The binder covers a stretch of helix and neighbouring loop on its target, a carrier domain-containing protein from Mesorhizobium sp. Leucines and valines give this surface a greasy centre, with polar and acidic side chains around it. All structures and effects described here are computed, and none rests on a binding measurement.

Target sequence: MGGMKLIREVYTGVDWPLLDSFGEHRPSRLMQDQVTEAIYAAIEEVNLQLPHEQRLEKSLQTRFFGPDGSGLDSLGLVNLIVLVEQKVEEHAGKSISLVNDEVMSLSDSPFESVAKLSNFITSQLQS

Starting binder, a nanobody: DVQLVESGGGLVQPGGSLRLSCAASESIFSSKRMAWYRQGPGEQRELVAVILSERIKVYADSVKGRFTISRDNAKNMVYLLMSNLRPEDTAVYYCNRFLGGPWGQGTQVTVSS

Structure prediction before any mutation:
């Protein structure tokens, strides 16, 4: 692509979905990337309210809570989850409800880590 | 334009109890997620309790076991029952939808011997 921009990018002025290295559109991957970025945006907002040593890292491996009580307390987790709902609507344009009896009763909690939460949300938005 | 009215605050001795009430407009109360916040002198407003559904209520560790949030859907009311009050519970208490605004004037709770 020498020095020439794609006409679509210049003409519309609209941010196009991310493309793979071959220029193919992959809606599922784009959706998951948007969901992950929404989770990171929620983490950034929660971190503004936390002491530096308790702040969460923006990583797929980040755990929201641990078996020894490490991570967010119950109120912090709820705050994060509701912020994630808001950021998903902002980033992906779709509504999701994460705080309900069905989700909270799952034996394999989607709230354990960023990766699990991103996978769960993406699967809910695509069903 | 009054969308939230908190009441029930007052001066109470340590170990005492108070029941805070929140009358919310239909548009605010139609949110299923309601919360109580508090703000002490020179402090930021902090979340105290949230009711997320009929079965899911979550509390700050500092008030767990002492405070109870509840709602009356027929009256569009949210309540905070506070027991075994301590001086550190002194604050202006606000209700709202969870992660919402604008704010009412709040109700002052002062715990002092």

Numbering runs sequentially along each chain, without an antibody scheme. At the start, the binder's CDR3 lies against the target helix bearing V78, N79, V82 and L83. CDR1 reaches the target's E85 and V99, CDR2 spans from its S74 to its M104, and framework L47 meets its L75. Each candidate changes the current lead, initially this design, and is compared with it.

## Candidate 1: L52V

The binder's L52, in CDR2, rests against the target's V78 and V99. Shortening it to valine is predicted to diminish binding. No reliable bound arrangement emerges, so the cause is uncertain, though this design may need leucine's reach.

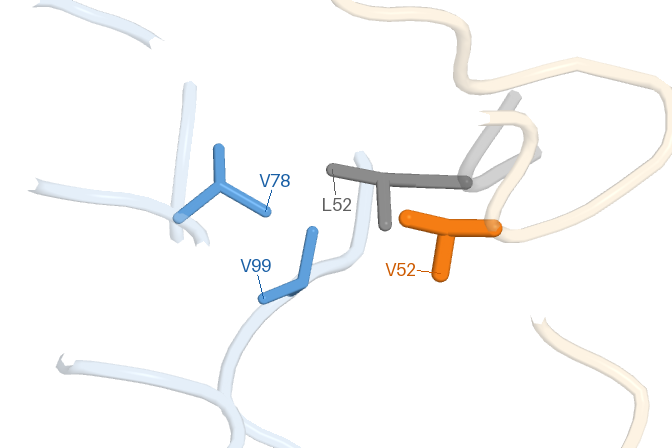
L52V beside the target's V78 and V99, with the old side chain gray, the new one orange and target residues blue. Each close-up shows one of several predicted models, with close polar atoms joined by dashes; the description keeps to bonds found in a majority of the models.

## Candidate 2: R33Y and L99H

In CDR1, R33 forms a salt bridge with the target's E85 and touches its V99. In CDR3, the binder's L99 lies on the target's V82 and L83. Replacing both is predicted to be advantageous, and this becomes the current lead.

Y33 hydrogen-bonds to the target's E85 and covers its V82, E85 and V99. H99 keeps leucine's partners and adds hydrogen bonds to the side chain and backbone of the target's N79, while the binder's I56 loses the target's M104. Both rings combine packing surface with polar atoms, which probably suits this mixed patch, but neither can be credited separately.

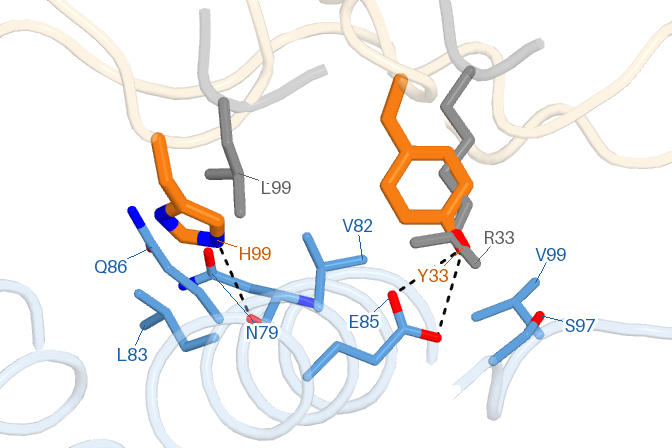
R33Y and L99H near the target's N79, V82, L83, E85 and V99.

## Candidate 3: Y33K and H99N

Lysine replaces the tyrosine bonded to the target's E85, and asparagine replaces the histidine bonded to its N79. The pair is predicted to be deleterious, and the binder's placement becomes uncertain. Both newcomers can hydrogen-bond, so the missing ingredient may be ring shape at either position.

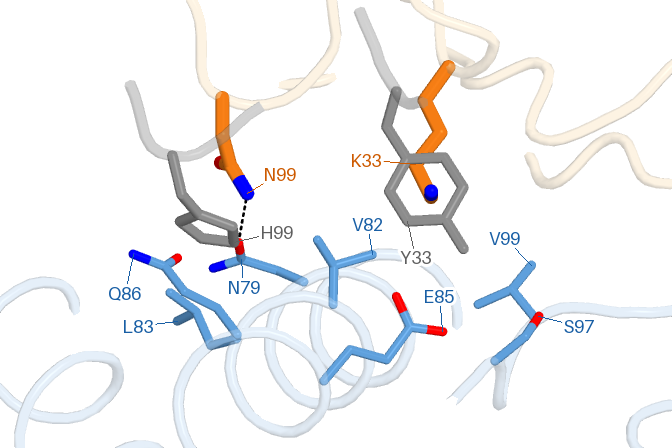
Y33K and H99N with the target's N79, V82, L83 and E85.

## Candidate 4: Y33M and F98P

Y33 spans the target's V82, E85 and V99, while F98 in CDR3 covers its V78, N79 and V82. These changes are predicted to be severely damaging. The model settles on no dependable complex. Methionine lacks the hydroxyl and proline constrains the backbone, and either could be responsible.

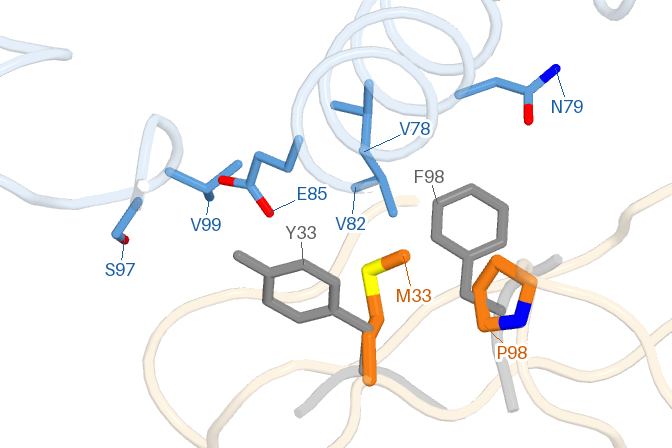
Y33M and F98P laid onto the earlier design's pose, near the target's V78, N79, V82 and E85.

## Candidate 5: R55N

R55 in CDR2 makes a salt bridge with the target's D101. Asparagine here is predicted to be neutral, so the lead stays. N55 hydrogen-bonds to the same aspartate, suggesting that the positive charge is dispensable.

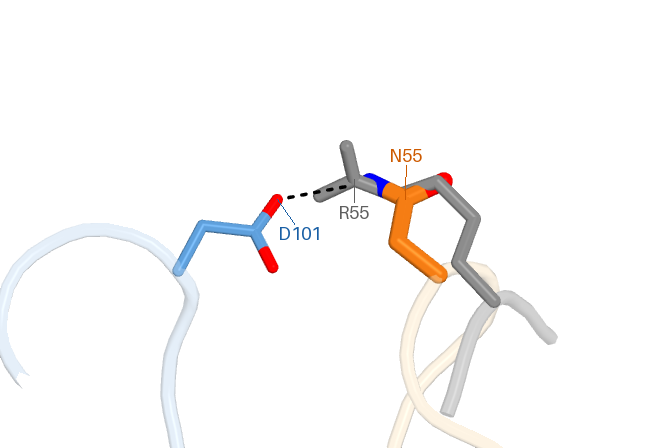
R55N next to the target's D101.

## Candidate 6: R55H

Histidine now replaces the arginine paired with the target's D101. This too is predicted to be tolerated, and is not kept. H55 only grazes the aspartate, so even a hydrogen bond seems unnecessary, perhaps because water competes well for this charged partner.

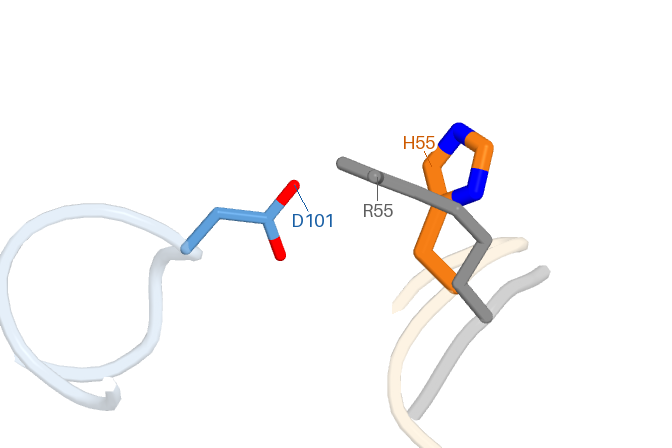
R55H beside the target's D101.

## Candidate 7: Y33L and Y59D

The binder gives up both the tyrosine bonded to the target's E85 and Y59, a CDR2 residue that brushes its L75. Binding is predicted to diminish sharply, with no trustworthy geometry to inspect. Leucine cannot hydrogen-bond to glutamate, and aspartate adds negative charge toward an acidic target, but their effects cannot be separated.

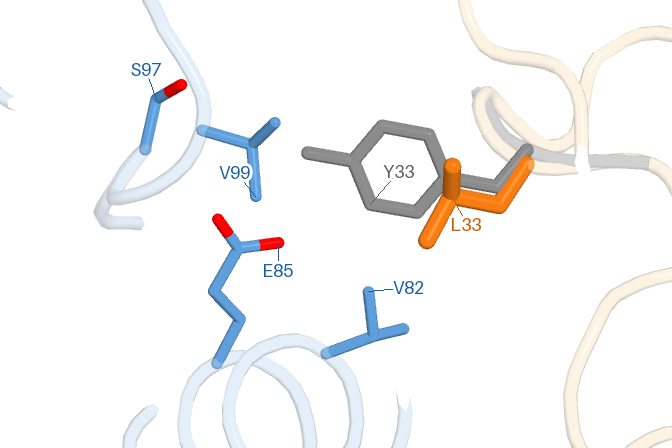
Y33L laid onto the earlier design's pose, with the target's V82, E85, S97 and V99.

## Candidate 8: V50L and F98Y

V50 in CDR2 lightly touches the target's L75, and F98 sits over its V78, N79 and V82. Enlarging both is predicted to be deleterious. The docking is uncertain, although crowding against the helix is a plausible cause.

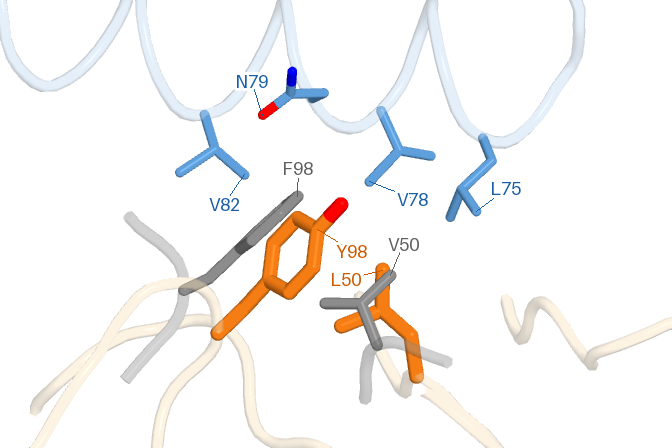
V50L and F98Y facing the target's L75, V78, N79 and V82.

## Candidate 9: L52Y

Tyrosine replaces the leucine lying between the target's V78 and V99. The change is predicted to diminish binding, and no convincing complex forms. The ring may be too bulky, though bulk cannot explain the earlier valine result.

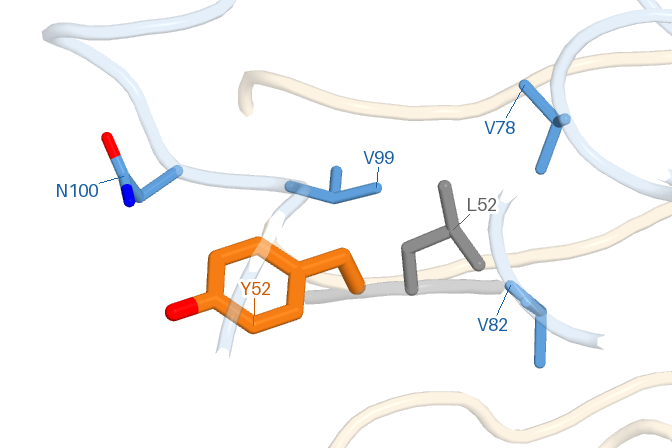
L52Y among the target's V78, V82, V99 and N100.

## Candidate 10: I56W

In the current lead, I56 of CDR2 leans on the target's V99. Tryptophan is predicted to be neutral and is not adopted. W56 hydrogen-bonds to the target's D101 and reaches its M104, while H99 loses its bond to the backbone of the target's N79. The gains and losses may cancel.

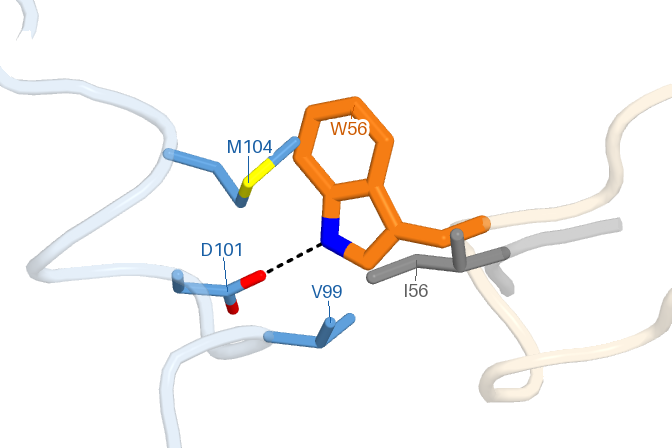
I56W with the target's V99, D101 and M104.

## Candidate 11: Y33F and F98N

One change removes the hydroxyl from the tyrosine that meets the target's E85, and the other puts a small amide in place of the ring covering its V78, N79 and V82. Together they are predicted to be highly damaging. No binding mode is well defined, but a lost hydrogen bond and lost hydrophobic cover could both contribute.

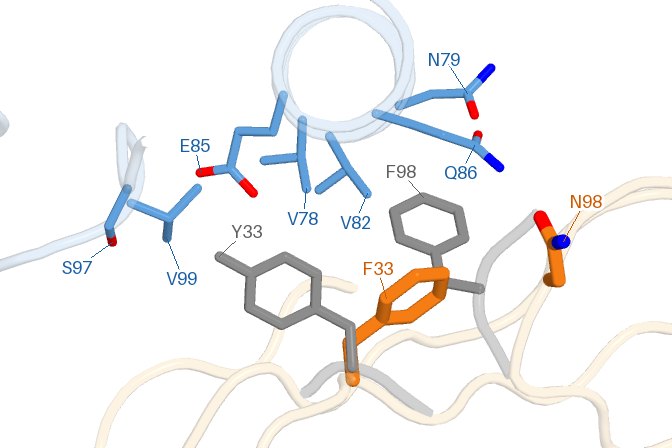
Y33F and F98N laid onto the earlier design's pose, near the target's V78, N79, V82 and E85.

## Candidate 12: K32R and F98N

K32 in CDR1 hydrogen-bonds to the target's S97, and F98 lies along the target helix at V78, N79 and V82. This combination is predicted to be deleterious, and its placement is unresolved. Asparagine is a poor chemical match for valines, which makes it a suspect, though it is not tested alone.

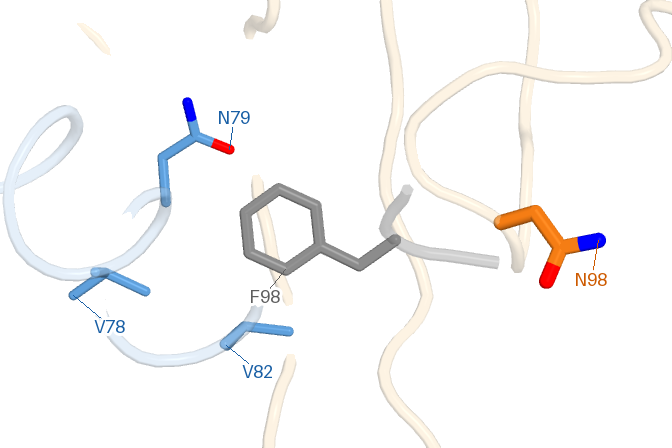
F98N laid onto the earlier design's pose, beside the target's V78, N79 and V82.

## Candidate 13: F98L

Leucine replaces the same phenylalanine over the target's V78, N79 and V82. This is predicted to boost binding, and the candidate becomes the current lead.

L98 keeps only the target's V82. Elsewhere, V50 settles against the target's L75 and Y33 loses its V99. A smaller side chain that remains hydrophobic may let the binder seat more comfortably, which would fit the poor showing of the tyrosine, asparagine and proline candidates.

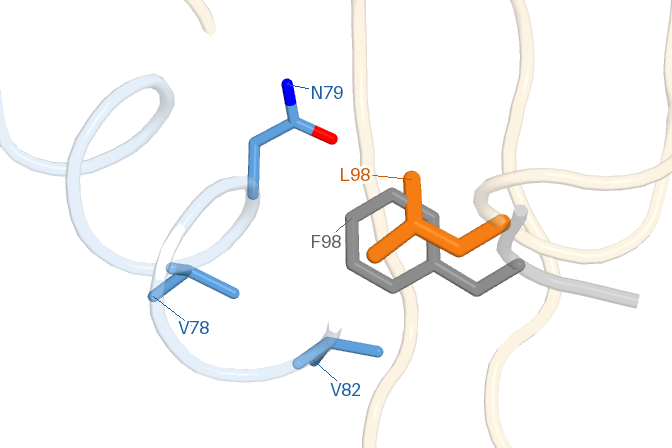
F98L against the target's V78, N79 and V82.

## Candidate 14: K32R

K32 now makes only glancing contact with the target's S97. Arginine is predicted to be tolerated, with no clear gain, and the lead keeps lysine. R32 forms a salt bridge with the target's E85, whose value may be offset by the cost of shedding water from both charges.

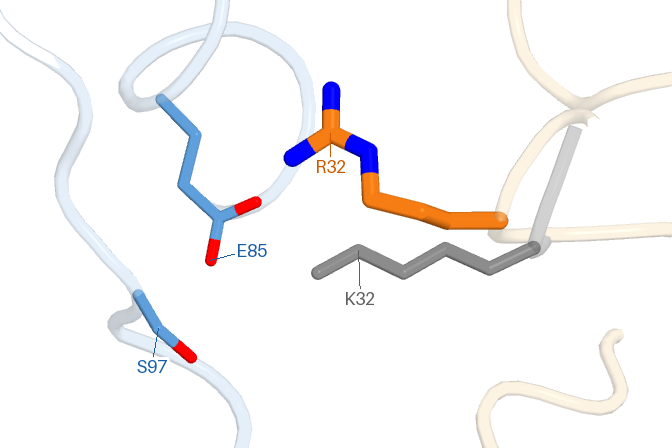
K32R near the target's E85 and S97.

## Candidate 15: L52V

L52 still contacts the target's V78 and V99, and valine is tried again in a binder now carrying Y33, L98 and H99. Here it is predicted to be beneficial, giving a new current lead.

V52 scarcely reaches the target's V99, but K32 gains hydrogen bonds to the target's S97 and V99 backbone, and Y33 regains that valine. The shorter side chain may let CDR1 approach more closely. The reversal from candidate 1 suggests that this helps only when the surrounding contacts support it.

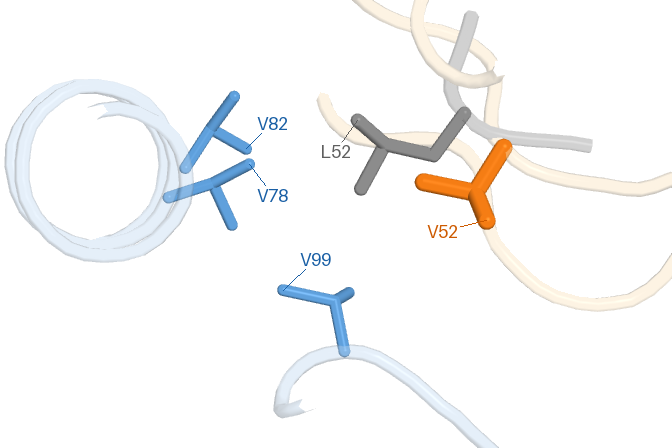
L52V with the target's V78, V82 and V99.

## Candidate 16: Y33L

Y33 again covers the target's V82, E85 and V99 and hydrogen-bonds to the glutamate. Leucine alone is predicted to be severely deleterious.

L33 retains only the target's V99. K32 loses its hydrogen bonds and I56 its contact with the target's N100. New contacts, from V52 to the target's V99 and S53 to its D101, apparently cannot compensate. Tyrosine seems to position its neighbours as well.

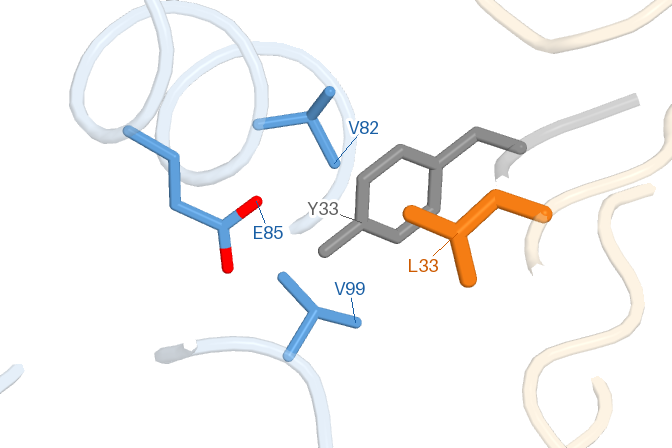
L33, from the change Y33L, near the target's V82, E85 and V99.

## Candidate 17: K57P

K57 in CDR2 has no lasting contact with the target. Proline is predicted to be neutral and is not carried forward. It makes no steady contact either, although V52 closes on the target's V99. A position outside the interface probably has little to offer.

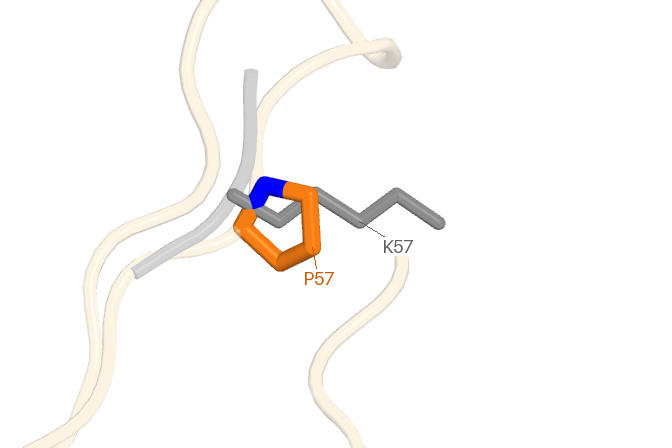
K57P, with no target residue close enough to be drawn.

## Candidate 18: Y33F

This change removes only the hydroxyl of Y33, which bonds to the target's E85 while the ring covers its V82 and V99. A large loss of binding is predicted. F33 keeps both valines but no longer engages the glutamate. The hydroxyl therefore appears decisive, probably because a carboxylate beside a nonpolar ring needs a hydrogen-bond partner.

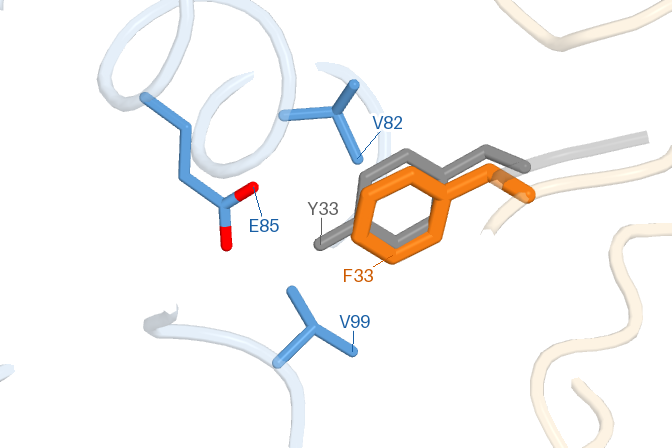
Y33F beside the target's V82, E85 and V99.

## Candidate 19: K32R and I56M

K32 hydrogen-bonds to the target's S97 and V99 backbone, and I56 rests on its V99 and N100. The pair is predicted to be advantageous and becomes the current lead.

R32 preserves lysine's bonds, M56 extends isoleucine's contacts to the target's D101, and V52 lies against its V99. Flexible methionine may follow this loop more closely. Arginine alone was neutral in an earlier lead, but that does not establish which change helps here.

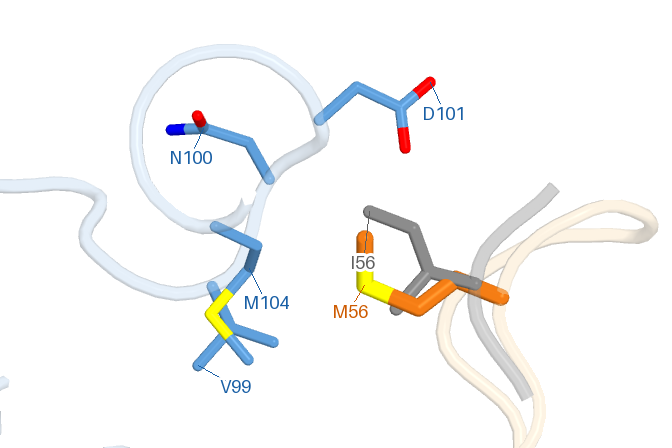
I56M along the target's V99, N100, D101 and M104.

## What the target asks of a binder

The best design overall is candidate 19, carrying K32R, R33Y, L52V, I56M, F98L and L99H. Its interface is confidently modelled, and it is predicted to bind far better than the start.

Final sequence: DVQLVESGGGLVQPGGSLRLSCAASESIFSSRYMAWYRQGPGEQRELVAVIVSERMKVYADSVKGRFTISRDNAKNMVYLLMSNLRPEDTAVYYCNRLHGGPWGQGTQVTVSS

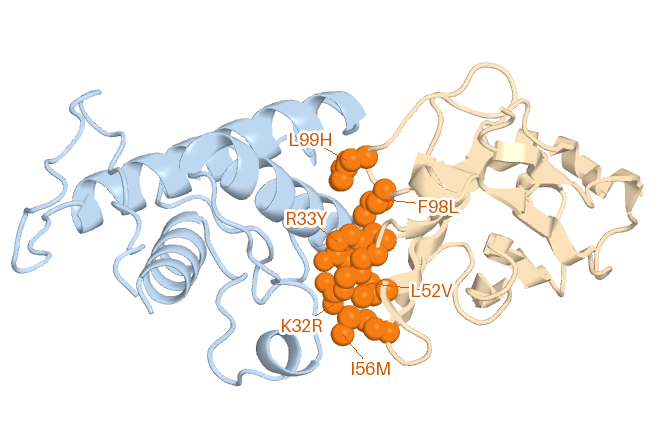
The final complex, with the target pale blue, the binder pale orange and side chains that differ from the start as orange spheres.

The predictions most clearly favor tyrosine at binder position 33, with its ring over the target's V82 and V99 and its hydroxyl on E85. Purely hydrophobic replacements are strongly disfavored, even phenylalanine. Histidine at binder position 99 offers a similar mix, bonding to the target's N79 while covering V82 and L83, although its contribution is never isolated.

Along the target helix from L75 to V82, the predictions favor modest aliphatic side chains: L47, V50, V58 and L98 on the binder. Valine suits binder position 52 in the later context, whereas tyrosine fares poorly where tried. Polar residues and proline at binder position 98 appear only in losing pairs and are best treated with caution. The target's loop from S97 to N100 is served by a long hydrogen-bond donor at binder position 32 and a flexible hydrophobic residue at 56.

Salt bridges from binder positions 32 and 55 bring little predicted benefit, and position 57 accepts even proline. The binder's D61 remains near the target's like-charged D73, an untested possible liability. Overall, the predictions favor a close fit on the greasy centre, with a well-placed hydrogen bond to the target's E85 at its edge.